Student: The target is a class I SAM-dependent methyltransferase from Cellulomonadaceae: MKSHRSSSTNAQQRATGTSSQNTTTDQLLRYYATEMQERADRPLGAERTARVTAFTADLADHDTVLEIGCGGGRDGRILATGRGRYLGVDLSPEGVAICRDLGLDAQVASATDLPFRDRSIDAVWSMSTLMHLTDDQFTTALAEIARVLRDGGVAAIGVWGHEPALASTDEHGRFFNRRTDADLRRALAHVGSVEEFETWYHDGTGHHYQWARVRRG

The starting design is a 70-residue minibinder: MSEDDIYPAKAEFEVAGKKYVVIVVLQGDSVYVATPIPKEELSKPEGKRAVEEAARLAEELIEELRRRAQ

A model of the two together, with the target as the first chain:
């Protein structure tokens, strides 16, 4: 079993008032996530919520944040609480409609052809989305992220990965291109400097989650 | 309510002429709080006051969010 703890801890997580919330509730969230049949996998719900909350709090006044793969608006509702502007894109017209019903500024678009001007985005958030891209599409999407980010802008990217690389299609026909840590790091370097790279939910077979923060330089 | 429901809120405040934000998210019974305070400020009096003010505002936001969540 391998665990990587290369991420730096942001001071933003030191607000007083450690939640006195029910430990039972936290245990239920972890229980539901483990029903996905991943031995070492941890639920993404609680940890993802904490990370998107911290990312949102780090956004400067008037920052524009772009969510790639906005889905049904879960992360977008938090990102839109930030001090600036939220923009979302997704390939699914149904997902975009749900986001718009929630009041989010979302549109149908491909990660490989983002409908934004060069250097018009201060921050990018994309979770569990880019792993569905072929290698050529992934290269194009990363070039689009680099194009739309301003100098000094940041991207937080999370995807499922595998050691060794594994491309597969699930029971619902969804393509997964799970990249090794090395391949993902190399690809992300085309966007900018990889400031954080963490891996979680190792199941002992090579399957794990990959999280990175990348700064366009 | 549903454990998948997400209720976010924010409060902005100032300490010693410097602006801060606290973001609070209620998800089911879980609460998430984030306040971006630079590490070098945390040992200073004004940084400690900012943490205290963020905690006070977070408690107010949590109560408001729980009312909205019913």
């Amino acid at each position: 079993m391998k665990s990587h703890r290369s991420s730096s801890t942001n001071a933003q997580q030191r607000a007083t008032g450690t939640s006195s919330q029910n430990t039972t509730t936290d245990q239920l969230l972890r229980y539901y996530a483990t029903e996905m049949q991943e031995r070492a996998d941890r639920p993404l719900g609680a940890e993802r919520t904490a990370r998107v909350t911290a990312f949102t709090a780090d956004l400067a006044d008037h920052d524009t944040v772009l969510e790639i793969g906005c889905g049904g608006g879960r992360d977008g509702r938090i990102l839109a609480t930030g001090r600036g502007r939220y923009l979302g894109v997704d390939l699914s017209p149904e997902g975009v409609a749900i986001c718009r019903d929630l009041g989010l500024d979302a549109q149908v678009a491909s990660a490989t052809d983002l409908p934004f001007r060069d250097r018009s985005i201060d921050a990018v958030w994309s979770m569990s989305t880019l792993m569905h891209l072929t290698d050529d599409q992934f290269t194009t999407a990363l070039a689009e992220i680099a194009r739309v980010l301003r100098d000094g802008g940041v991207a937080a990217i999370g995807v499922w990965g595998h050691e060794p690389a594994l491309a597969s299609t699930d029971e619902h026909g969804r393509f997964f291109n799970r990249r090794t840590d090395a391949d993902l790091r190399r690809a992300l370097a085309h966007v900018g400097s990889v400031e954080e790279f963490e891996t979680w939910y190792h199941d002992g077979t090579g399957h794990h989650y990959q999280w990175a923060r990348v700064r366009r330089g | 309510m549903s454990e998948d429901d997400i209720y976010p809120a924010k409060a902005e405040f100032e300490v010693a002429g410097k602006k801060y934000v606290v973001i609070v998210v209620l998800q089911g019974d879980s609460v998430y709080v984030a306040t971006p305070i630079p590490k070098e400020e945390l040992s200073k009096p004004e940084g400690k006051r900012a943490v205290e003010e963020a905690a006070r505002l977070a408690e107010e936001l949590i109560e408001e969010l729980r009312r909205r969540a019913q």

Where do they meet?

Tutor: The binder lays its strands across target helices. Its I23, V25, Y32 and A34 gather around target T53, while its I6 and P8 cover target I78. Target D61 and R83 form a charged edge. All structures and binding effects here are computed, not measured. Each candidate carries one mutation of the parent sequence, the best design so far.

Student: What is the verdict on V33A?

Tutor: Strongly detrimental, by prediction. Binder V33, in strand 3, has no lasting target contact, yet with alanine the binder cannot be placed reliably. The larger side chain may support the fold that presents its neighbours to the target.

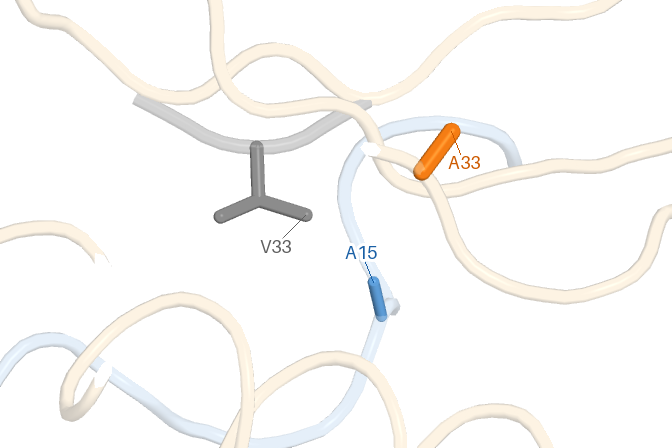
V33A is shown with target A15, with the old side chain gray, the new one orange and the target blue. Dashes in these pictures mark polar contacts in a single prediction; the text goes by what most predictions agree on, which may be fewer bonds.

Student: Should I expect K19R to boost binding?

Tutor: No, expect about the same binding. Binder K19, in strand 2, only grazes target R83. Arginine forms a salt bridge with target D61 and the binder shifts, but with no clear benefit, so lysine stays.

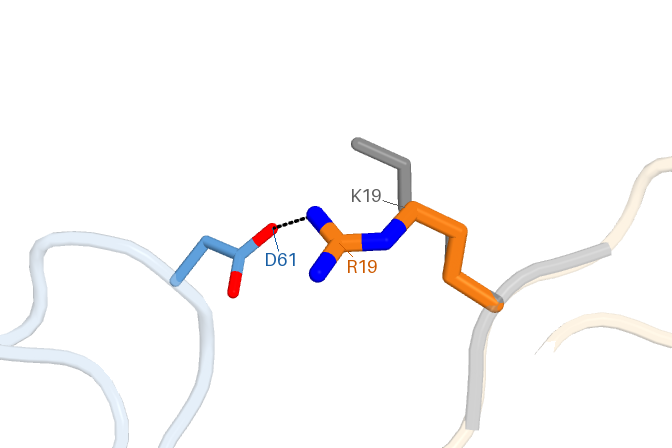
K19R is shown with target D61.

Student: How does T35L affect binding strength?

Tutor: Predicted strength is essentially unaffected. The binder moves, but neither threonine nor leucine at this strand 3 position holds a target contact, so the added hydrophobic surface seems to go unused.

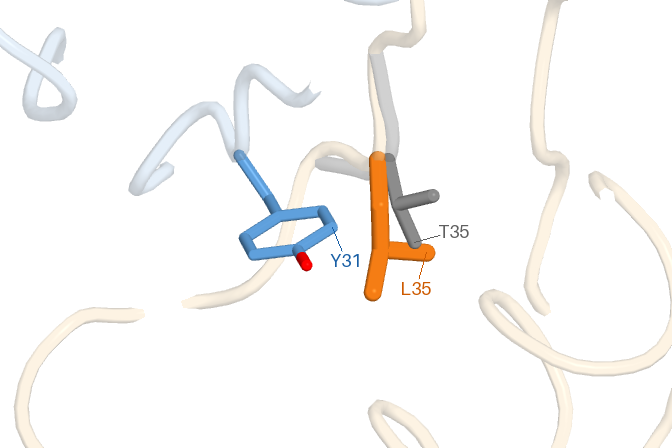
T35L is shown with target Y31.

Student: Your verdict on S30V?

Tutor: Neutral, as modelled. Binder position 30 also lies in strand 3. Although the binder settles differently, neither the polar serine nor the nonpolar valine engages the target consistently.

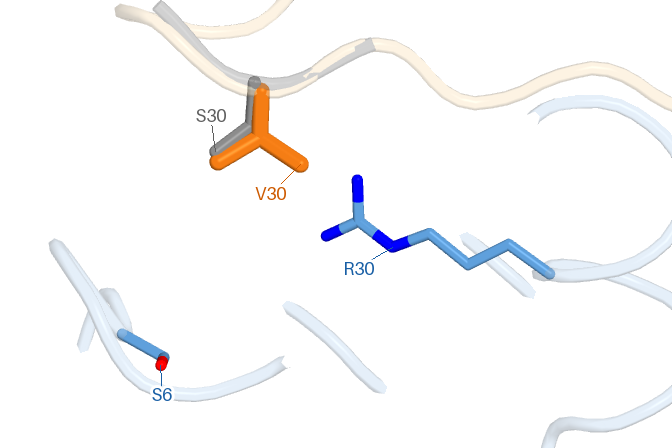
S30V is shown with target S6 and R30.

Student: Is V21I likely to boost binding?

Tutor: Yes, a boost is predicted, and this candidate becomes the parent sequence. Both side chains rest against target R83 from strand 2, and isoleucine's extra carbon may fit the arginine's aliphatic stem better. The gain comes despite a shift that costs binder K10 its hydrogen bonds to the backbone of target T81 and G82, and binder E12 its contact with target R83.

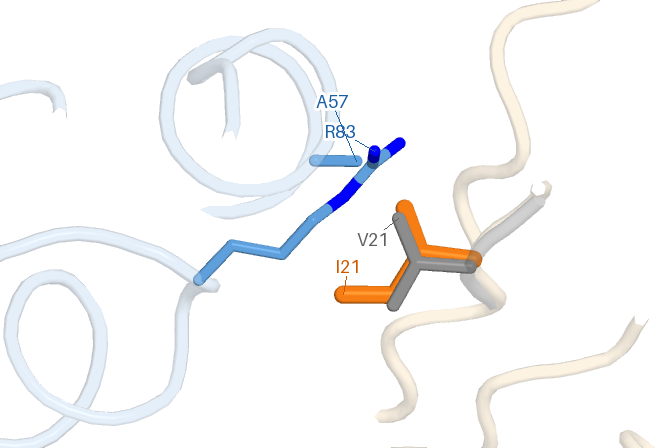
V21I is shown with target A57 and R83.

Student: What is the impact of A9Y?

Tutor: Predicted binding strength falls sharply. Binder A9, in strand 1, brushes target T81, whereas tyrosine finds no stable partner. Neighbouring binder K10 regains its hydrogen bond to the T81 backbone but stops packing against that residue. The bulky ring may disturb how the strand sits, and alanine stays.

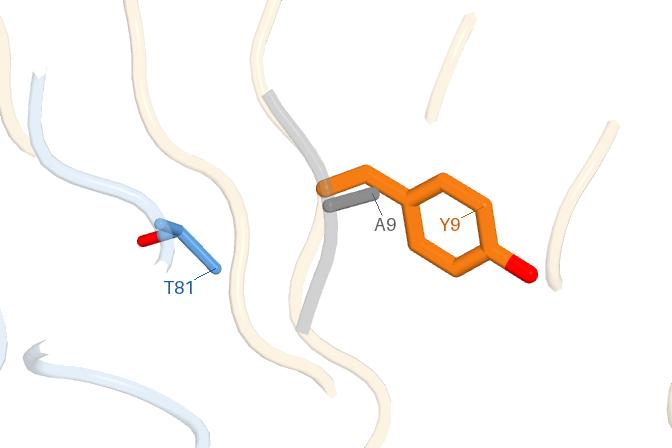
A9Y is shown with target T81.

Student: And the verdict on K19R, now alongside I21?

Tutor: Neutral in the predictions. Arginine replaces lysine's glancing contacts with target D61 and R83 with a salt bridge to D61. As the binder shifts, its P36, L42 and V51 meet target D58, L29 and L28, respectively. Extra contacts need not make a better design, and the parent sequence stands.

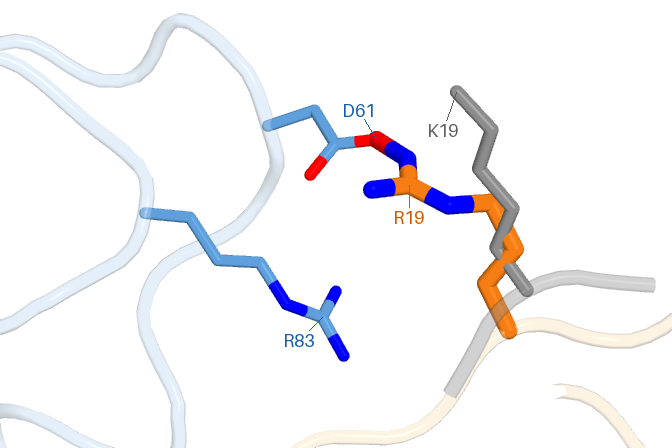
K19R is shown with target D61 and R83.

Student: Should I expect a boost from D4G?

Tutor: No, expect little change. Glycine removes a negative charge and frees the backbone in the binder's opening loop. The binder repositions, but neither residue keeps hold of the target.

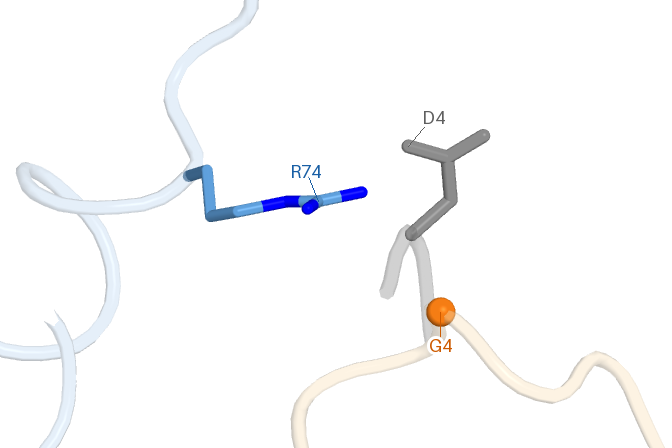
D4G is shown with target R74.

Student: What does T35E do to binding strength?

Tutor: Computed strength drops steeply. In this parent sequence, binder T35 lightly touches target L29; with glutamate, no dependable binding arrangement emerges. Since leucine is tolerated here in the starting design, charge near a hydrophobic residue is a likelier problem than size.

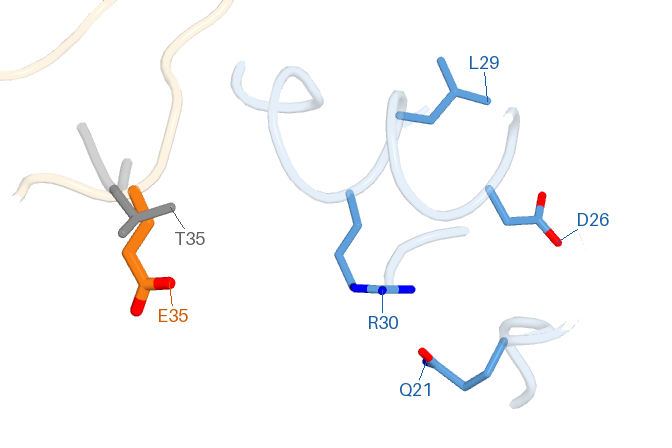
T35E is shown with target Q21, D26, L29 and R30.

Student: Verdict on A34D?

Tutor: Predicted to be severely detrimental. Binder A34, in strand 3, sits against target T53 in the middle of the interface, and aspartate leaves the binder's placement uncertain. A carboxylate there would probably be crowded and lose its surrounding water without a compensating partner.

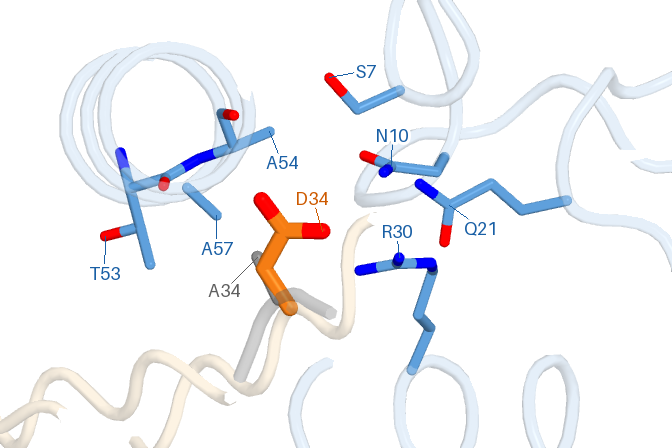
A34D is shown with target residues including T53, A54 and A57.

Student: Would you expect I23V to boost binding?

Tutor: Yes, a gain is expected, and V23 joins I21 in the parent sequence. Like isoleucine, valine contacts target T53, T56 and A57 from strand 2. The binder shifts, restoring the hydrogen bond from its K10 to the target T81 backbone and the contact between its E12 and target R83. The smaller side chain may let the sheet seat more comfortably.

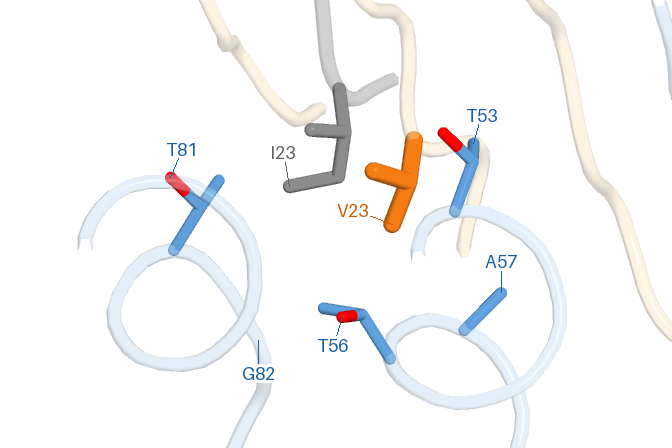
I23V is shown with target T53, T56, A57, T81 and G82.

Student: Identify the impact of K10R.

Tutor: Modelled binding strength decreases, so lysine stays. From strand 1, both residues lie against target T81 and hydrogen-bond to its backbone. Arginine also bonds to the target G82 backbone as the binder shifts, so these contacts do not explain the decline.

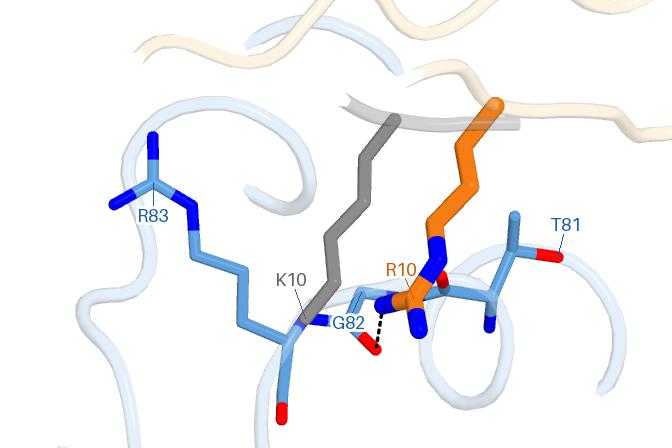
K10R is shown with target T81, G82 and R83.

Student: What is the verdict on D4G in this parent sequence?

Tutor: Again neutral, by prediction. Aspartate has no persistent contact, while glycine lets the binder's loop skim target D41, R42 and P43. Such faint contact apparently adds little, and the mutation is not kept.

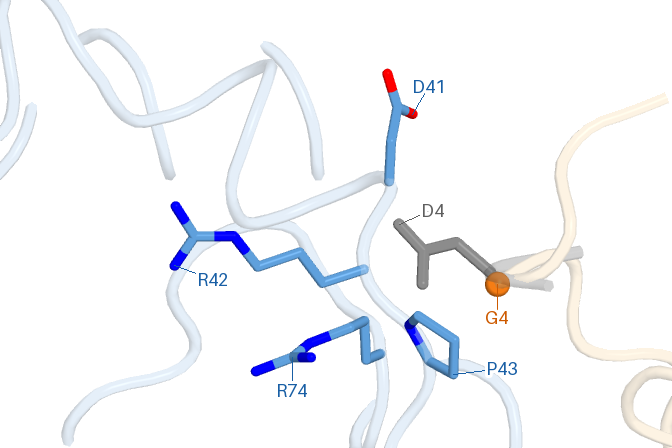
D4G is shown with target D41, R42, P43 and R74.

Student: With V23 in place, should K19R boost binding?

Tutor: No, expect no real change. Binder K19 now has no regular target partner, and arginine only just reaches target D61. With or without a salt bridge, this mutation shows no clear advantage.

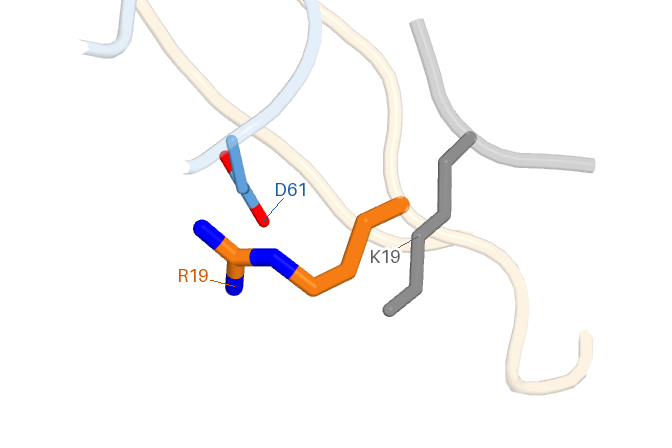
K19R is shown with target D61.

Student: How does P36D change binding strength?

Tutor: Predicted strength increases, and the mutation is kept. Binder P36, in the loop after strand 3, leans on target A57 and D58. Aspartate trades that packing for a salt bridge with target R83. In the shifted complex, binder E12 also bridges to R83, and binder V51 meets target L29 from the helix. Matching the arginine's charge plausibly drives the gain, though removing proline may also relax the loop.

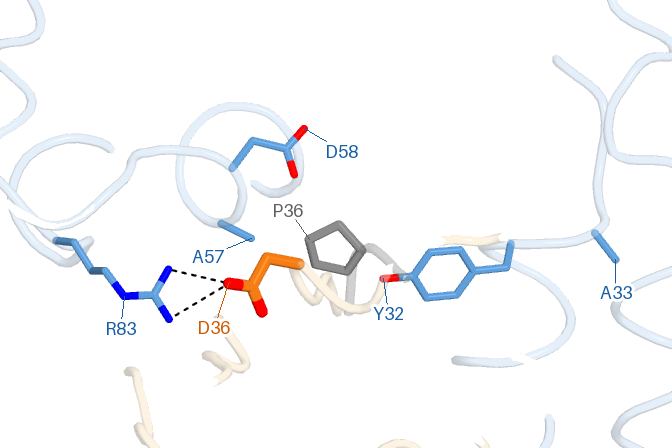
P36D is shown with target residues including A57, D58 and R83.

Student: Which design comes out best overall?

Tutor: The one carrying V21I, I23V and P36D. It is predicted to bind far better than the starting design, with a confidently modelled interface: MSEDDIYPAKAEFEVAGKKYIVVVVLQGDSVYVATDIPKEELSKPEGKRAVEEAARLAEELIEELRRRAQ

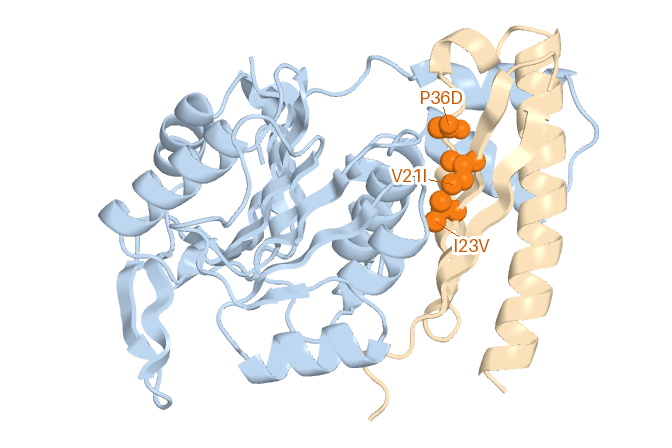
The final complex is shown with the target pale blue, the binder pale orange and the side chains from V21I, I23V and P36D as orange spheres.

Student: What does this target want from a binder?

Tutor: The predictions favor a closely fitted, largely nonpolar centre. Binder V23, V25, Y32 and A34 surround target T53, binder I6 and P8 cover target I78, and binder I21 lies against target A57 and R83. Size preferences are local, with isoleucine favored at 21 and valine at 23.

Around that centre, they favor polar partners: acidic E12 and D36 for target R83, K10 for the target T81 backbone, and Q27 for target T49 and R74. Positions never mutated are supported only by their modelled contacts.

In the binder, they argue against aspartate at 34, glutamate at 35, a bulky ring at 9, arginine at 10, and shrinking V33, even though that valine makes no lasting contact with the target.